Client: The target is basic phospholipase A2 Ph-TX1: DLWEFGKMILKETGKNPFPYYGAYGCYCGWGGRGKPKDKTDDRCCFVHDCCRYKKLTGCPKTNDRYSYSWKDLTIVCGEDDPCKELCECDKAAAVCFRENLGTYNKKYRYHLRSLCKKADKPC

The starting nanobody is: QLQLVESGGGLVQAGGSLRLSCTASGSTFSMGWFRQGPGKEREFVASIWVRDGSTYYVDSVKGRFTISRDNAKNTLYLQMNSLKSEDTAVYYCAAQPLYSPSLRFHWGKGTRVTVSS

Predicted complex (target, then binder):
């Protein structure tokens, strides 16, 4: 769930996910719309939204916690965890945030949802 | 729908103290404070992770501000001591809902803090 995802982001990027990714662009948030603003918004947040939208068999909605570990600075999702696919979505996004820090732009950090004009991007 | 209600803002002389409060209507993963000074961009002040109480502060407020939370009241606090004129701002409570599919947080309406010389 969001607890594990937040911990992943902090360790991967060194950035507190609360201010850095909680309101970034148009897709770093639930129910995003419009054109993504940059690579962080498009490649990380939009892709993450689509990943979680996929049907994740076996992962209960009311208890979507998962186990994971750190091996050689790499996130390793639990092999027999029923929410492993959710863990993989969160892992991919956390790594993506780190890889795209170079183009992260603070002007999108607190982007207003009203500036995300309707033009749905299909998964 | 998560709702956040702030209170505690006001006018205070430099060197003084204020305590801000924010009550959340639902379960949260994290809560925090942002502020926006006159003519400035909104900036992060402090946050707390609800599950383990871990806190994080912007450097400019370390040692002067303390973030805390009353779990029973679902209420976030910001104790602001040794206030300076540059702390003048509208302070916004923000929170990430516990069962959100993303990191996007919800904003309160803000409470004004004015620090006079």
């Amino acid at each position: 769930d969001l607890w594990e995802f937040g911990k992943m982001i902090l360790k991967e990027t060194g950035k507190n996910p609360f201010p850095y990714y909680g309101a970034y662009g148009c897709y770093c948030g639930w129910g995003g719309r419009g054109k993504p603003k940059d690579k962080t918004d498009d490649r990380c947040c939009f892709v993450h939204d689509c990943c979680r939208y996929k049907k994740l068999t076996g992962c209960p909605k009311t208890n979507d916690r998962y186990s994971y570990s750190w091996k050689d600075l790499t996130i390793v999702c639990g092999e027999d965890d029923p929410c492993k696919e959710l863990c993989e979505c969160d892992k991919a996004a956390a790594v993506c945030f780190r890889e795209n820090l170079g183009t992260y732009n603070k002007k999108y950090r607190y982007h207003l949802r009203s500036l995300c004009k309707k033009a749905d991007k299909p998964c | 729908q998560l709702q956040l209600v702030e209170s505690g803002g006001g006018l205070v002389q430099a060197g003084g103290s204020l305590r801000l409060s924010c009550t959340a209507s639902g379960s949260t993963f994290s809560m925090g404070w942002f502020r926006q000074g006159p003519g400035k961009e909104r900036e992060f002040v402090a946050s707390i992770w609800v599950r383990d109480g871990s806190t994080y502060y912007v450097d400019s407020v370390k040692g002067r501000f303390t973030i805390s939370r009353d779990n029973a009241k679902n209420t976030l606090y910001l104790q602001m001591n040794s206030l300076k004129s540059e702390d003048t701002a509208v302070y916004y409570c923000a929170a990430q809902p516990l069962y959100s599919p993303s990191l996007r947080f919800h904003w309160g309406k803000g409470t004004r803090v004015t620090v006079s010389s």

Consultant: All structures and binding outcomes here are computed predictions, not measurements.

Client: Numbering each chain sequentially, is the binder's Ser30Val variant going to bind the target worse?

Consultant: No, it is predicted to bind about equally. Ser30, in the binder's CDR1 loop, rests against target Phe18, and valine does the same. A more hydrophobic side chain might seem a better partner for that ring, but it finds no new contact, and binder Trp49 loses touch with target Lys7. The parent sequence, meaning the best design so far, keeps serine.

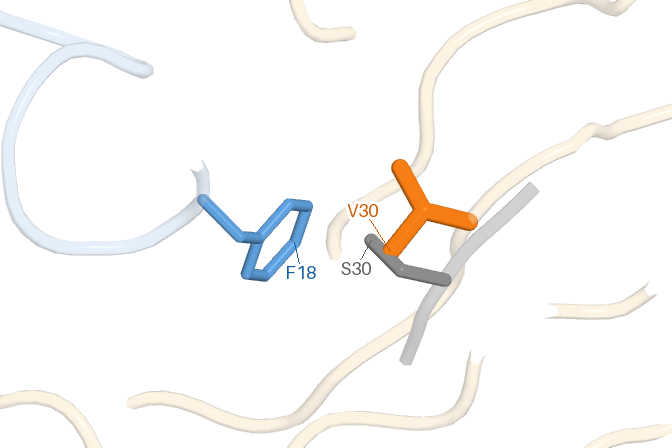
Ser30Val beside target Phe18, with the old side chain gray, the new one orange and target residues blue. Only one of the repeated predictions is pictured each time, with dashes for its possible hydrogen bonds; the text counts only contacts that most of the models share.

Client: What is the expected affinity change for Arg104Tyr?

Consultant: None to speak of. Arg104, in CDR3, makes a backbone hydrogen bond with target Gly22 and touches Gly29, but sits near the target's similarly charged Arg113. Tyrosine removes that pairing of charges, lies against target Gly29 and Trp30, and moves the backbone bond to Gly29. The gains and losses may cancel. Arginine stays.

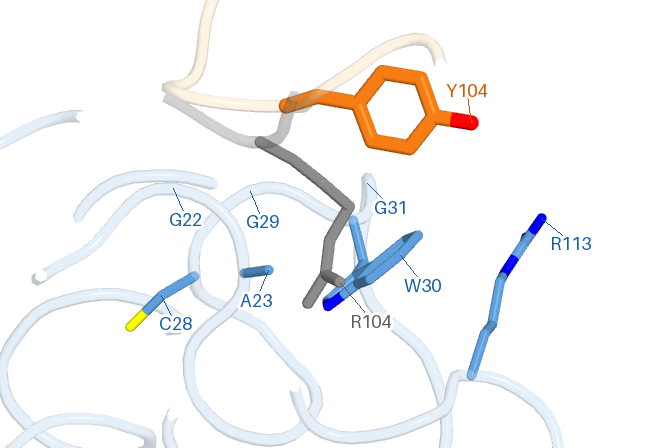
Arg104Tyr with target Gly22, Gly29, Trp30 and Arg113.

Client: Does Phe29Ile hurt binding?

Consultant: No, predicted binding is essentially unchanged. Both side chains lie against target Leu2 and Trp3, so this CDR1 position seems not to need a ring. Elsewhere, binder Arg51 gains a salt bridge to target Glu4 and contact with Arg65, and binder Tyr99 bonds to the backbone of target Thr62, while binder Trp49 leaves target Lys7. With no net benefit, the change is dropped.

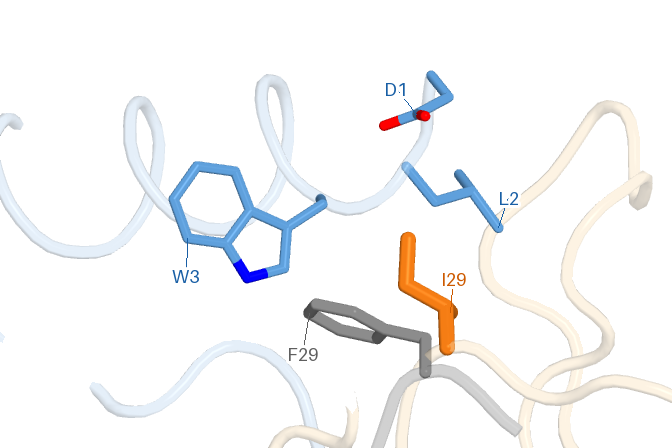
Phe29Ile with target Asp1, Leu2 and Trp3.

Client: Up, down or flat: how does Gly32Tyr affect binding?

Consultant: Down, in the prediction. Gly32, at the base of CDR1, only grazes target Phe18. The tyrosine candidate cannot be placed reliably, so its contacts are unknown. Glycine has no side chain, and a plausible reading is that it leaves room the target's ring needs. The parent sequence stands.

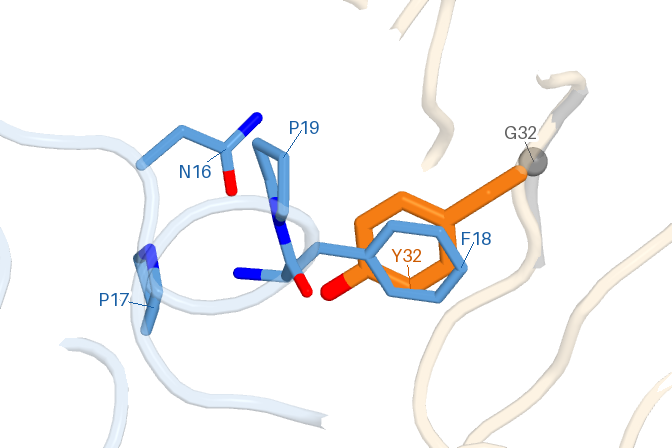
Gly32Tyr laid onto the parent's pose, with target Asn16, Pro17, Phe18 and Pro19.

Client: Is Ser100Arg expected to keep, gain or lose binding?

Consultant: It is likely to keep it. Ser100, in CDR3, makes only glancing contact with target Leu2, so there may be little to lose. The modelled arrangement with arginine is too uncertain to say what the long, charged side chain touches. Serine is retained.

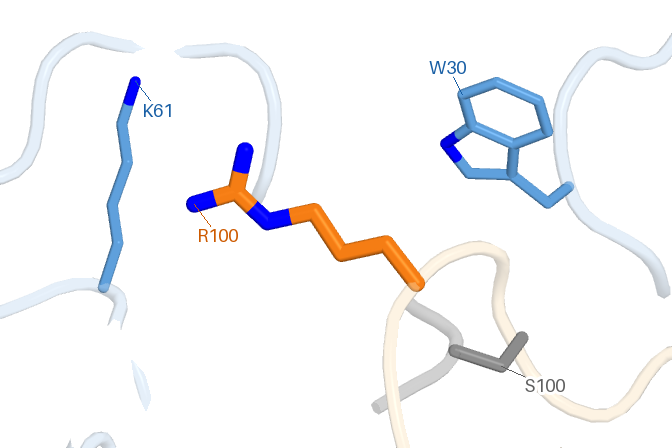
Ser100Arg laid onto the parent's pose, with target Trp30 and Lys61.

Client: Is Ser100Leu going to bind worse?

Consultant: No, about equally by prediction, and it is not adopted. Again the geometry is uncertain, so nothing definite replaces serine's brush with target Leu2. Neither a charged nor a hydrophobic replacement moves the outcome, which suggests that this side chain contributes little.

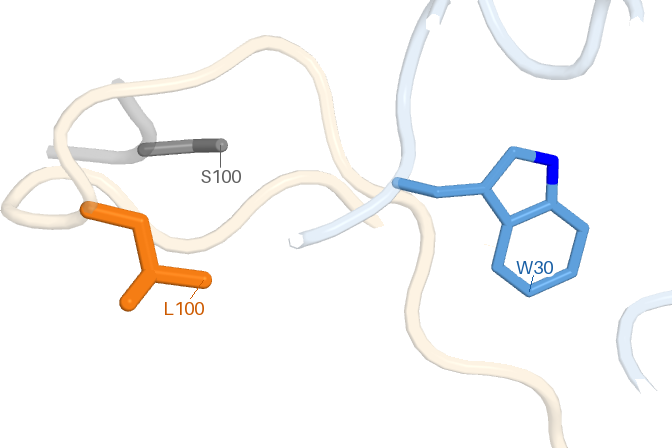
Ser100Leu with target Trp30.

Client: What affinity change is expected for Arg51Ile?

Consultant: Essentially none. Arg51, in CDR2, leans on target Trp3 and lies close to the target's positive Arg65. Isoleucine keeps the tryptophan contact and removes the charge, so any repulsion there appears to cost little. The parent sequence is unchanged.

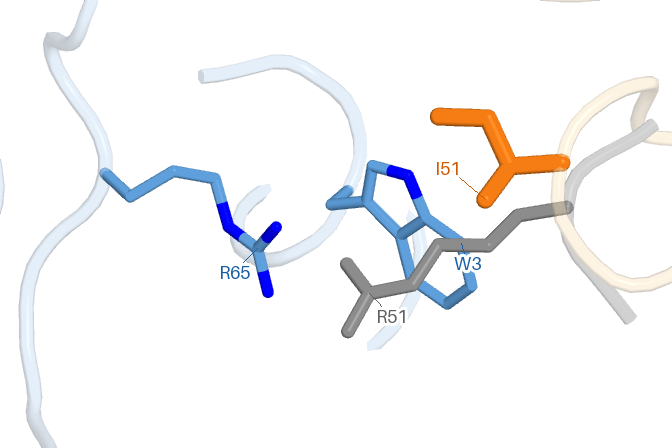
Arg51Ile with target Trp3 and Arg65.

Client: Does Phe29Pro hurt binding?

Consultant: No, computed binding stays about level. Proline holds on to target Leu2 but gives up phenylalanine's contact with Trp3. Binder Trp49 trades target Lys7 and Pro17 for Leu2, while binder Arg51 gains a salt bridge to target Glu4 and contact with Arg65. These neighbours may compensate for the smaller residue. Phenylalanine remains.

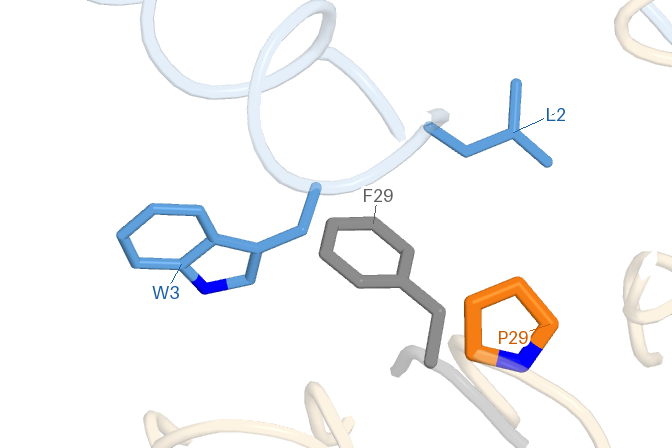
Phe29Pro with target Leu2 and Trp3.

Client: Up, down or flat for Phe105Leu?

Consultant: Up, as modelled. Phe105, in CDR3, touches target Phe18, Gly22, Ala23 and Tyr110, and shares a backbone hydrogen bond with Gly22. Leucine keeps Phe18, Gly22 and that bond but lets go of Ala23 and Tyr110, and binder Leu103 loses target Leu2.

Lost contacts do not explain an improvement. Perhaps a smaller, more flexible hydrophobic side chain fits more comfortably beside the target's ring. This candidate becomes the parent sequence.

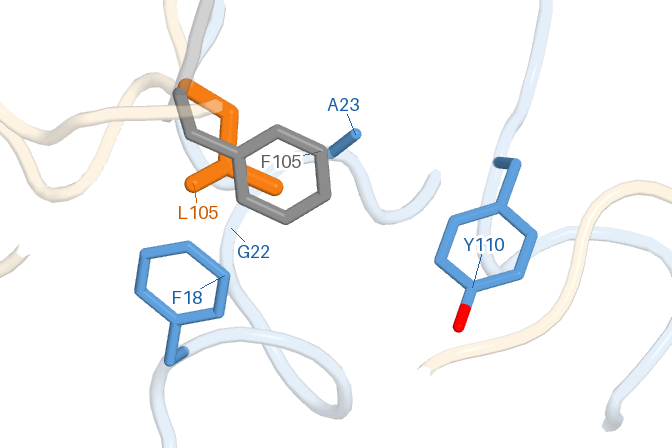
Phe105Leu with target Phe18, Gly22, Ala23 and Tyr110.

Client: Should I expect Ser54Arg to keep, gain or lose binding?

Consultant: It is predicted to gain, by a large margin. Ser54, in CDR2, has no consistent contact with the target, and arginine only just reaches target Leu10. More happens elsewhere: binder Phe29 meets target Pro17, binder Trp49 forms a hydrogen bond to target Asn16, and binder Gln96 bonds to the backbone of Pro17. Meanwhile binder Ser30 leaves target Phe18, and binder Asp52 loses a salt bridge with target Lys7.

The benefit may therefore be indirect, through a better seating against target Asn16 and Pro17. Ser54Arg joins Phe105Leu in the parent sequence.

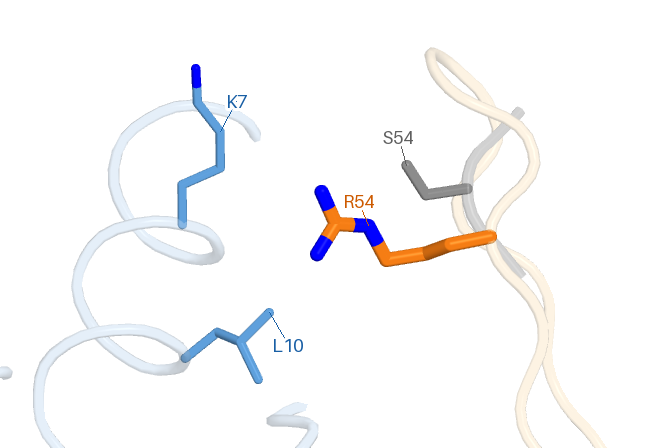
Ser54Arg with target Lys7 and Leu10.

Client: Is Tyr99Phe going to bind worse than that parent sequence?

Consultant: No, the prediction is about equal. Tyr99, in CDR3, sits against target Asp1 and Asn63. Phenylalanine keeps Asp1 and exchanges Asn63 for Thr62. The ring is common to both, so the hydroxyl looks dispensable, but removing it brings no advantage and tyrosine stays.

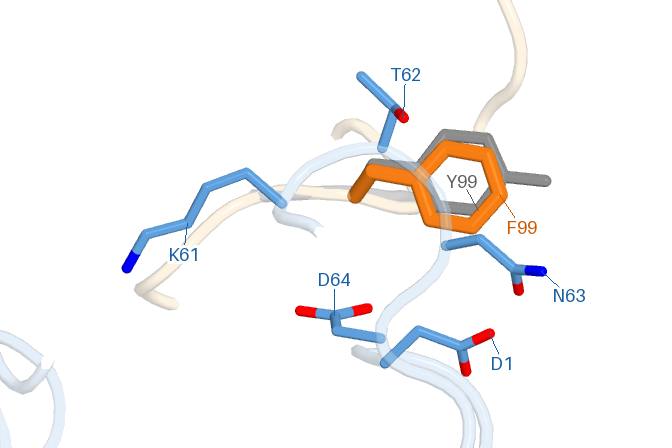
Tyr99Phe with target Asp1, Thr62 and Asn63.

Client: What is the expected affinity change for Gly32Ile?

Consultant: A large predicted decrease. Glycine's faint contact with target Phe18 gives way to a complex with no dependable arrangement. Both aromatic tyrosine and branched isoleucine do badly here, which fits the idea that added bulk crowds Phe18 or disturbs the binder's own packing. A residue with little contact is not necessarily free to change. Glycine is kept.

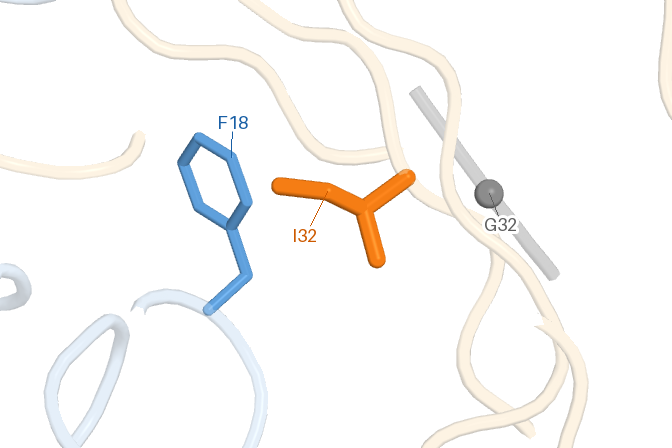
Gly32Ile with target Phe18.

Client: Does Leu105Phe hurt binding?

Consultant: Yes, it hurts predicted binding. Restoring phenylalanine keeps contact with target Phe18 and Gly22 and adds Ala23, but the backbone bond to Gly22 disappears. Binder Ser30 regains target Phe18, yet binder Phe34 loses target Pro19, binder Ala94 loses Phe18, and binder Gln96 loses its bond to target Pro17.

Leucine is thus preferred with or without Arg54, and it stays. Since phenylalanine makes the Gly22 bond in the starting design, overall fit is a likelier reason than that bond alone.

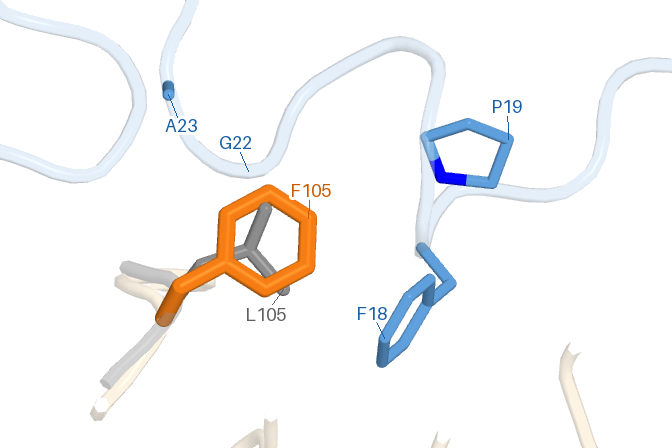
Leu105Phe with target Phe18, Pro19, Gly22 and Ala23.

Client: Up, down or flat: what does Arg104Ile do to binding?

Consultant: Down, by prediction. In the current parent sequence, Arg104 lies along target Gly29 and Trp30, still near target Arg113. Isoleucine touches the same glycine and tryptophan without the like charge, which looks favorable on paper. The contacts do not account for the loss, and the change is set aside.

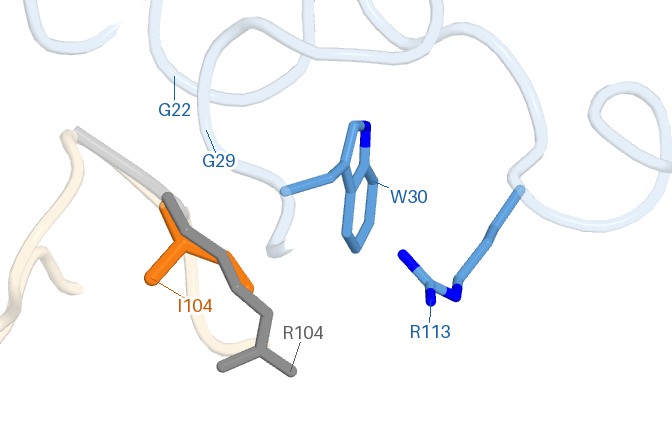
Arg104Ile with target Gly22, Gly29, Trp30 and Arg113.

Client: Is Arg104Phe expected to keep, gain or lose binding?

Consultant: It is expected to lose binding. Phenylalanine also preserves the contacts with target Gly29 and Trp30 and removes the charge, so the cause is again unclear. Tyrosine's neutral result belongs to an earlier parent sequence and cannot be credited to its hydroxyl. None of these replacements profits from removing the charge near target Arg113, and arginine remains.

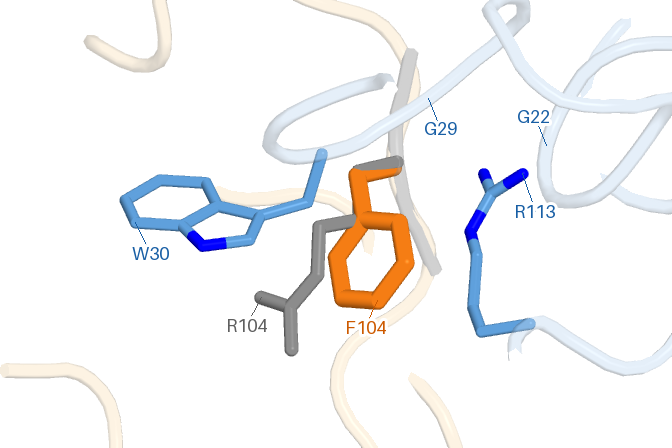
Arg104Phe with target Gly22, Gly29, Trp30 and Arg113.

Client: Is Leu98Trp going to bind the target worse?

Consultant: Yes, far worse in the prediction. Leu98, in CDR3, rests on target Asp1 and makes a backbone hydrogen bond with Leu2. Tryptophan loses that bond and scarcely reaches Asp1. Binder Phe29 also loses target Gly6 and Pro17, and binder Trp49 loses its bond to target Asn16, although binder Ser30 regains target Phe18. The bulky ring probably pushes the loop off the target's N-terminus and unsettles the wider interface. Leucine stays.

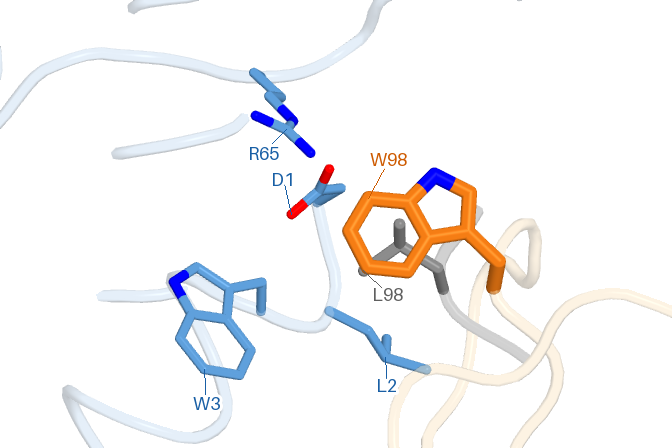
Leu98Trp with target Asp1, Leu2, Trp3 and Arg65.

Client: Which design is best overall?

Consultant: Ser54Arg+Phe105Leu, which has a confidently modelled interface and is predicted to bind far better than the start. Its sequence is: QLQLVESGGGLVQAGGSLRLSCTASGSTFSMGWFRQGPGKEREFVASIWVRDGRTYYVDSVKGRFTISRDNAKNTLYLQMNSLKSEDTAVYYCAAQPLYSPSLRLHWGKGTRVTVSS

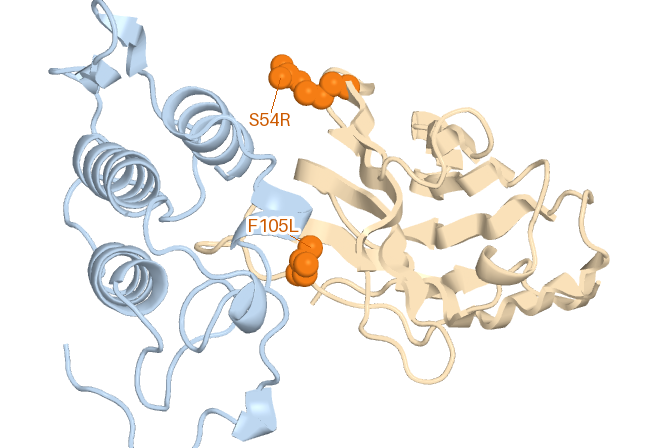
The whole final complex, with the target pale blue, the binder pale orange and the Ser54Arg+Phe105Leu side chains as orange spheres.

Client: What does this target want from a binder?

Consultant: The predictions favor a hydrophobic cradle for target Phe18 and Pro19, built from binder Phe34, Phe44, Ala94 and Leu105, with glycine at 32. Binder Phe29 and Trp49 cover the target's N-terminal helix, and binder Leu103 reaches target Phe5, Ile9, Tyr21 and Phe97. Hydrogen bonds run from binder Ser47 and Trp49 to target Asn16, and from binder Gln96, Leu98, Ser102 and Leu105 to the target's backbone. Many of these positions are never varied, so their roles rest on modelled contacts alone.

Among the binder positions that are varied, the predictions favor leucine at 98 and 105 and arginine at 54 and 104, even though the target is basic. Positions 29, 30, 51, 99 and 100 tolerate the replacements tried without gaining from them. The things to avoid are bulk at 32, large aromatic rings at 98 or 105, and swapping Arg104 for a purely hydrophobic residue merely because a like charge lies nearby.